A phenylalanine sits on a loop at the end of a strand in the target, a DUF4262 domain-containing protein from Streptomycetaceae. This strand and the neighbouring helices formed the site for an 87-residue minibinder.

Target sequence: MSKPMDDFITQYTARIRNMISQHGYAIQAVFGDRVHSPYSYTVGLHHQYGYELVVAGLAPPVAGQIIKTLVDRFAESAGPDPDIPLAEVVGGGYRMSMRRVHSLEPFAMLRAVYGPQARATYWQALWPDRFGNLPTDPACTLTPGTQSLL

Starting binder: MDEEEAIEAVVEALLSGSIHLVELPADPDDEEDIKRKLEILKKIVERFKERLEEEDEEEEREIRYEMYYDEEDGSFKLFMEAVPKRR

Modelled complex:
Amino acid sequence: MSKPMDDFITQYTARIRNMISQHGYAIQAVFGDRVHSPYSYTVGLHHQYGYELVVAGLAPPVAGQIIKTLVDRFAESAGPDPDIPLAEVVGGGYRMSMRRVHSLEPFAMLRAVYGPQARATYWQALWPDRFGNLPTDPACTLTPGTQSLL
Amino acid sequence: MDEEEAIEAVVEALLSGSIHLVELPADPDDEEDIKRKLEILKKIVERFKERLEEEDEEEEREIRYEMYYDEEDGSFKLFMEAVPKRR
């Protein structure tokens, strides 16, 4: 007999919890579709640091390295701050900015591990177009679907 | 990025440890979408195995993976890891 769906989900979240125990957090990669860009997000980071991170519109290897760099950077500071541009994360003199995400809806595995009432705050790391304009800037030349604002 | 590039990027990220888990949105009411997404997942698993065999010349690692479709989220979930072989 096959296992019930609840048992399968339970086993999957247990693997996420093991990764959190071993590495401090897990990174979930979500494929894009015709409606939204792909994104990668942390699960479990808030337990130690009080925040979670997400990056959209970039390939998972790039997004994962950005996340790891930001975790290291923020461990030496007061954490994400939407008013502080971040240099030297993506190289080339480009700056990133942090944007608070107001809904946990995109973060299915956080909700699976910690429940729908989890008290985690996500910060999206925004990357700029080739002119240095973030997607929140009207001058940004990236099409709206390139980097979804979550 | 086309589908093959996305598959390679995910495989590279899993192998390097840049990500740990994969979600793949799929419309439960669209049978062709489900089939297409299952083929993508199959390719991810197959390509991961090929890359591990190329990089683990001593063959000291084996693949463990699980996948399921989460109807609440409308997505497939894939967990993959390379683990040490026992004896």

All structures and binding effects here came from computation rather than experiment. Mutations are in the binder, and each mutant was built on, and compared with, the best design so far.

## Leu21Ala + Tyr68Phe

Leu21, on the binder's first strand, touched target Tyr12, Ile16, Met19 and Gln28. Tyr68, on its second, lay against target Met5, Phe8, Ile9 and Tyr12. The mutant was predicted to bind far more tightly, and both mutations were kept. Ala21 retained Tyr12 and the backbone hydrogen bonds to target Ile27 and Ala29, while Phe68 kept the tyrosine's partners. Binder Phe79 now reached Ile16, so the smaller residue may have relieved crowding, though neither mutation was tested alone.

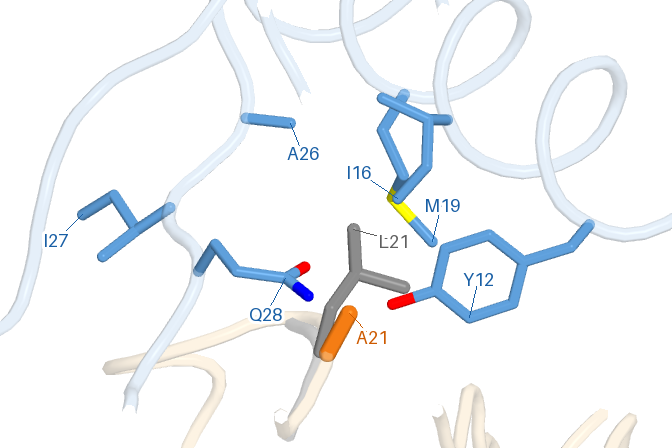
Leu21Ala beside target Tyr12, Ile16, Met19 and Gln28, with the old side chain gray, the new one orange and target residues blue. Dashes in these pictures mark polar contacts in a single prediction; some don't hold up in repeat predictions, and the text doesn't count them.

## Glu66Ile

Glu66, on the second strand, touched target Gln11 and Tyr12 and formed a salt bridge with Arg15. The mutation was predicted to be beneficial and was carried forward. Isoleucine added target Phe8, and binder Glu81 took over the bridge. This aromatic patch probably suits a hydrophobic neighbour.

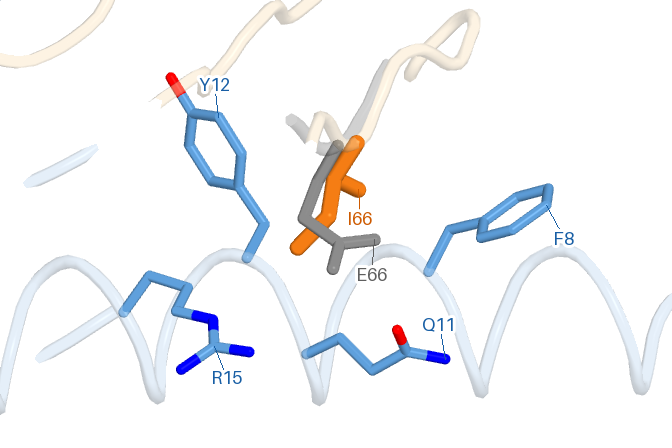
Glu66Ile with target Phe8, Gln11, Tyr12 and Arg15.

## Ser18Asp + Ala21Leu + Phe68Leu

Loop residue Ser18 only grazed the target, Ala21 paired with its strand, and Phe68 covered the start of its first helix. This mutant ranked much worse. Asp18 bridged to target Lys68, but Leu21 lost the backbone hydrogen bonds and Leu68 touched only Phe8. Weakened strand pairing and thinner packing were both plausible causes.

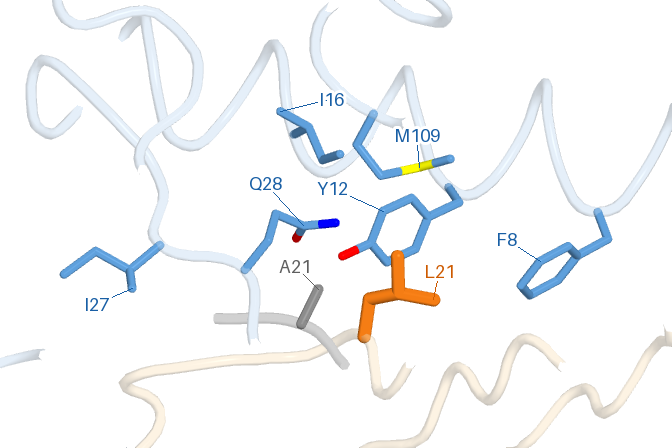
Ala21Leu with target Tyr12, Ile16, Ile27 and Gln28.

## Ser18Glu + Ile66Asp

Ser18 had little contact, whereas Ile66 rested on target Phe8, Gln11 and Tyr12. Predicted binding weakened. Glu18 formed a salt bridge with target Lys68 and Asp66 another with Arg15, but these apparently could not repay the lost aromatic packing.

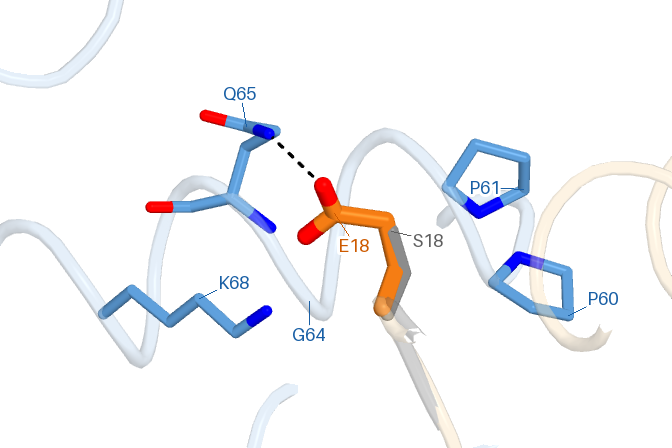
Ser18Glu with target Pro61, Gln65 and Lys68.

## Ala9Leu + Glu81Phe

Ala9, in the first helix, touched target Pro61, and Glu81, on the third strand, paired with target Arg15. The result was a poorer predicted binder. Leu9 added Ala59 and Phe81 lay on Tyr12 and Arg15, but the salt bridge went, and binder Val22 and Ile44 left target Phe31. The added bulk may have unseated the binder.

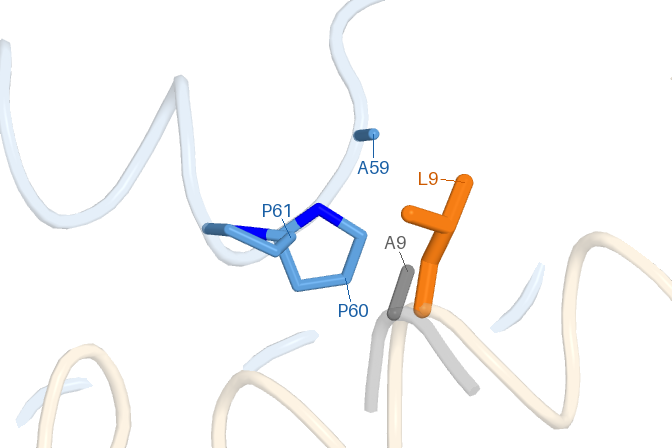
Ala9Leu with target Ala59, Pro60 and Pro61.

## Ile19Phe + Tyr69Glu

Loop residue Ile19 nestled among target Ile27, Ala29 and Pro60, while Tyr69 merely brushed Met5. The pair was predicted to destabilize the complex greatly. The binder shifted, Phe19 moved to target His23 and Lys68, and Glu69 found no lasting partner. The ring was perhaps too large for the isoleucine's niche.

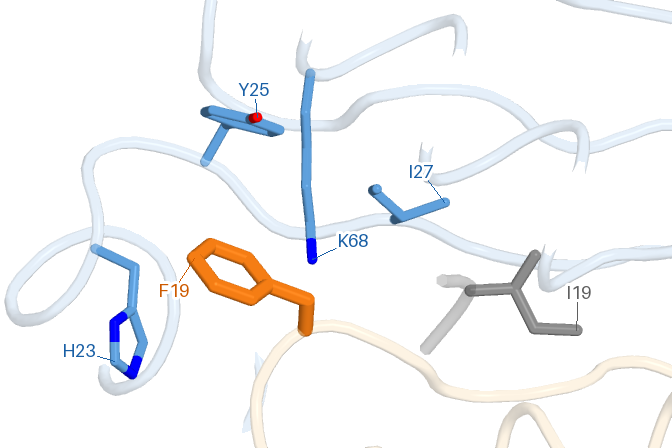
Ile19Phe with target His23, Tyr25, Ile27 and Lys68, the old binder overlaid on the new pose.

## Ala13Glu + Ala21Ile + Met67Val

Ala13, in the first helix, sat against target Pro60 and Pro61, Ala21 touched Tyr12, and Met67 had no stable contact. The mutant ranked far worse. It could not be placed reliably on the target, so its contacts were unknown. Enlarging two interface alanines may have prevented a close fit.

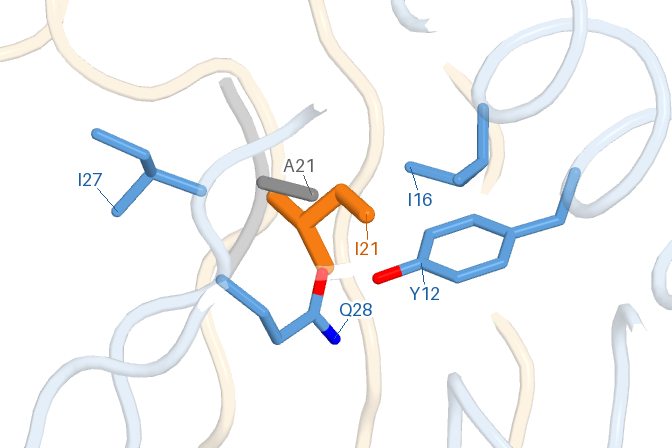
Ala21Ile overlaid on the earlier pose, with target Tyr12, Ile16, Ile27 and Gln28.

## Phe68His + Phe79Tyr

Both phenylalanines lay along the target's first helix, with third-strand Phe79 touching Tyr12, Arg15, Ile16 and Met19. The change was predicted to be neutral and was not kept. His68 held only target Ile9, while Tyr79 met Ile9, Tyr12 and Met109. This face seemed to allow more than one packing arrangement.

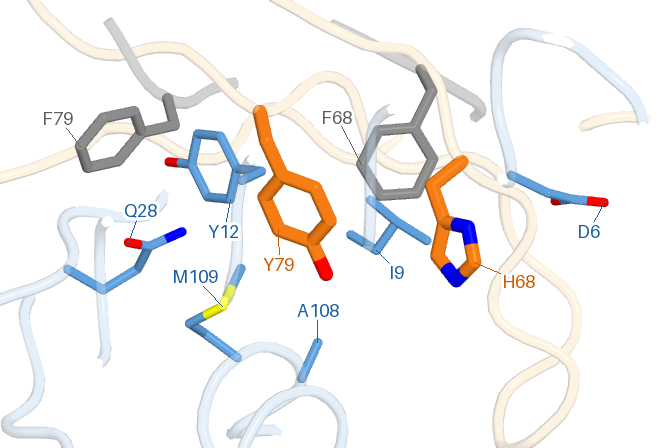
Phe68His + Phe79Tyr with target Ile9, Tyr12 and Met109, the old binder overlaid on the new pose.

## Glu12Phe + Ile40Leu

Glu12 touched target Pro61, and Ile40, in the second helix, touched target Phe31. The mutant ranked about the same and was set aside. Each replacement kept its partner and gained none, suggesting tolerant positions.

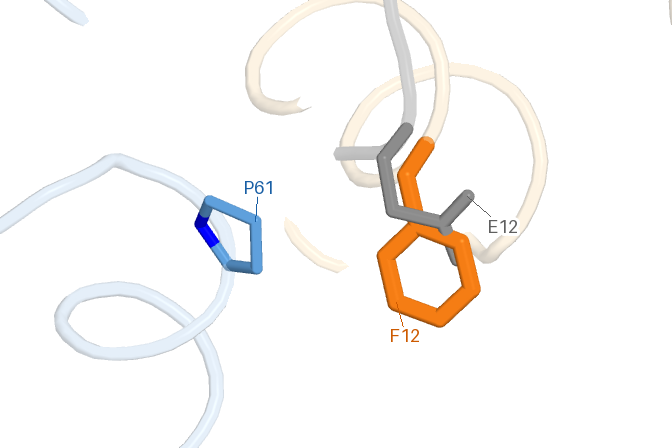
Glu12Phe beside target Pro61.

## Ser18Asp + Phe79Val + Glu81Thr

Ser18 skimmed the target, Phe79 lay on its first helix, and Glu81 bridged to its Arg15. Tighter binding was predicted, and this became the best design so far. Asp18 touched target Pro61 and hydrogen-bonded to Gln65, Val79 met Tyr12 and Met109, and Thr81 met Tyr12 and Met19. Binder Asp70 gained a salt bridge with target Arg111. Compact, branched residues may have let the sheet settle better. Credit could not be divided, and Asp18 had also appeared in a much poorer mutant.

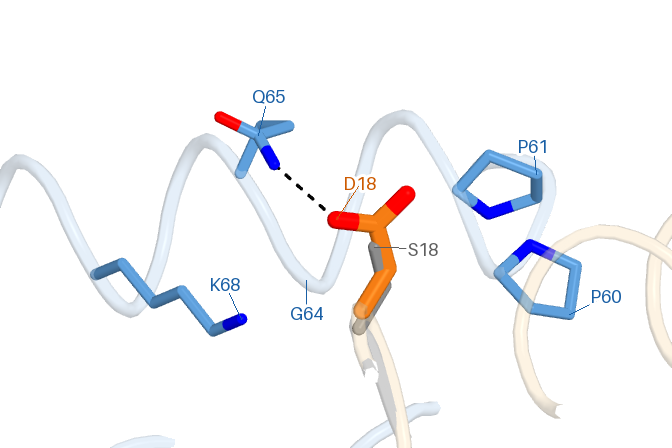
Ser18Asp with target Pro61, Gln65 and Lys68.

## Leu24Ala

Leu24, on the first strand, leaned on target Phe31. Its replacement was predicted to be deleterious. Alanine made no lasting contact, probably being too short to reach the ring.

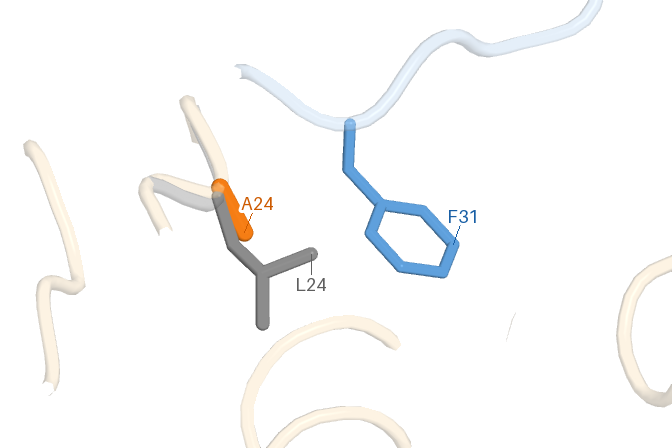
Leu24Ala beside target Phe31.

## Ile7Arg

Ile7, in the first helix, also touched target Phe31. The mutant was predicted to bind more weakly. Arginine did not hold that contact, and binder Met80 and Thr81 lost target Tyr12. A charge likely fitted poorly in the hydrophobic cluster around the ring.

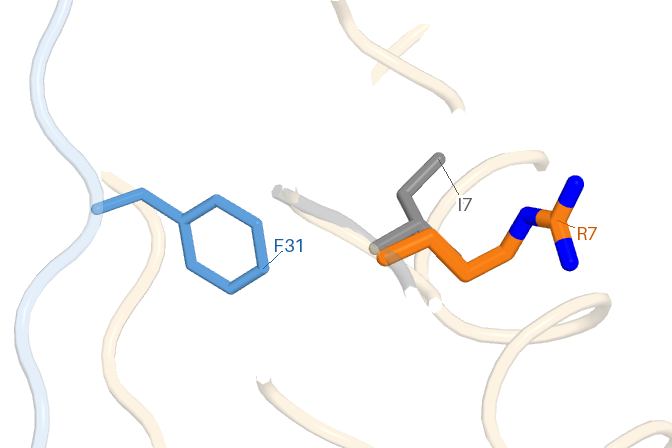
Ile7Arg beside target Phe31.

## Val22His + Val79Asn

Val22, on the first strand, touched target Phe31, and Val79 touched Tyr12 and Met109. This was a much poorer predicted binder. His22 turned to target Ala29 and Pro60, Asn79 kept only Tyr12, and the binder's loop lost hydrogen bonds to Gln65 and Lys68. Polar groups at two hydrophobic patches were the likely cost.

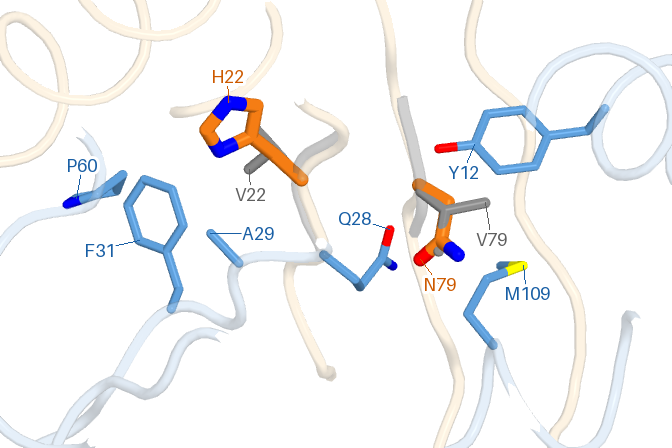
Val22His + Val79Asn with target Tyr12, Ala29, Phe31, Pro60 and Met109.

## Leu24Gln + Glu72Leu

Leu24 lay against target Phe31, and loop residue Glu72 against target Glu105 and Arg111. Predicted binding was essentially unchanged, and neither mutation was kept. Both replacements held the same partners. Glutamine still reached the ring, suggesting that length mattered more than polarity at position 24.

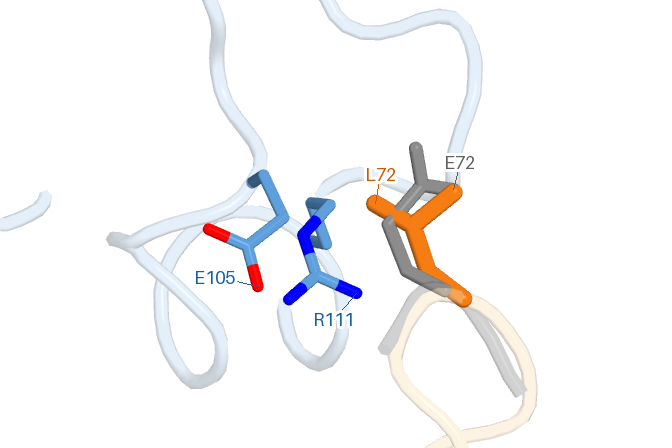
Glu72Leu with target Glu105 and Arg111.

## Ile66Thr

Ile66 now rested on target Phe8, Ile9 and Tyr12. The mutant ranked worse. Threonine hydrogen-bonded to target Gln11 and Arg15 but lost Ile9, and binder Glu23 lost its hydrogen bond to target Tyr41. As with the acidic residues here, polar bonds seemed a poor trade for hydrophobic bulk.

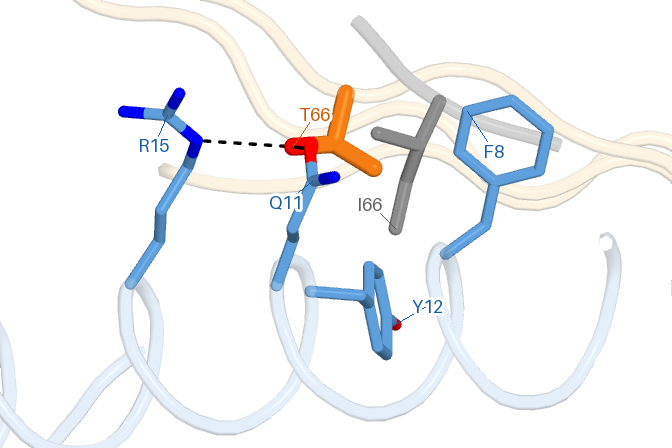
Ile66Thr with target Phe8, Gln11, Tyr12 and Arg15, the old binder overlaid on the new pose.

## Asp18Arg + Leu24Ile + Asp73Ser

Asp18 hydrogen-bonded to target Gln65, Leu24 touched Phe31, and loop residue Asp73 sat near the like-charged Glu105. The combination was predicted to be neutral and was dropped. Arg18 kept only Pro61, Ile24 stayed on Phe31, and Ser73 removed the repulsion. The effects were either small or cancelled out.

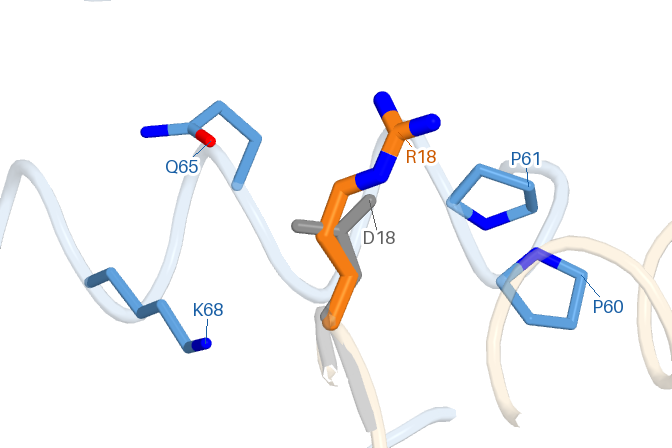
Asp18Arg with target Pro61, Gln65 and Lys68.

## Arg64Tyr + Ala82His

Arg64, on the second strand, lay near the like-charged target Arg15, and Ala82, on the third, just brushed target Met19. Much weaker binding was predicted. Neither new residue held onto the target, and binder Asp70 lost its bridge to target Arg111. Local contacts did not explain so large a drop.

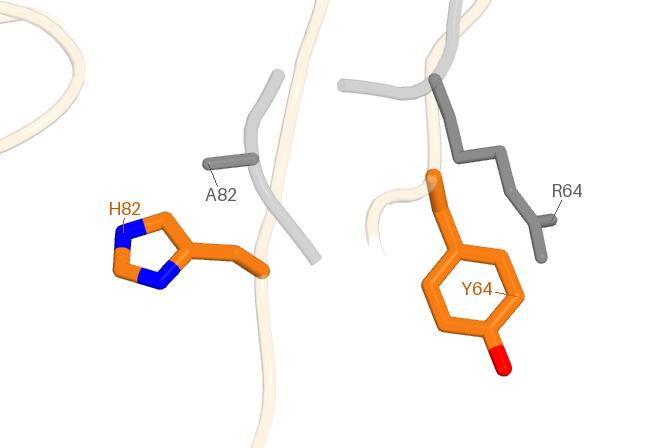
Arg64Tyr + Ala82His, the old binder overlaid on the new pose, with no target residue close enough to draw.

## The resulting design

The best design overall carried Ser18Asp + Leu21Ala + Glu66Ile + Tyr68Phe + Phe79Val + Glu81Thr. It ranked far better than the start, with a confidently predicted interface.

Final binder: MDEEEAIEAVVEALLSGDIHAVELPADPDDEEDIKRKLEILKKIVERFKERLEEEDEEEEREIRYIMFYDEEDGSFKLVMTAVPKRR

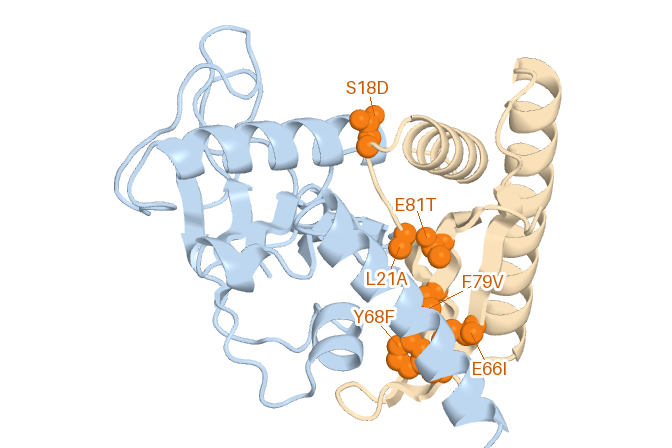
The final complex, target pale blue and binder pale orange, with side chains that differ from the start as orange spheres.

The predictions favored a binder whose residues 20 to 23 paired through the backbone with target Ile27, Ala29 and Phe31, with alanine at 21 and isoleucine at 19. Around target Phe31, they favored hydrophobic residues at binder positions 7, 22 and 40, and a side chain at 24 long enough to reach the ring. Against target Phe8, Ile9 and Tyr12, the preferred set was isoleucine at 66, a ring at 68, and compact valine and threonine at 79 and 81. Positions 12, 18, 72 and 73 appeared more tolerant. The models argued against polar residues at 66, a charge at 7 and, less certainly because they changed alongside others, bulkier residues at 9, 13, 19, 21, 64 and 82.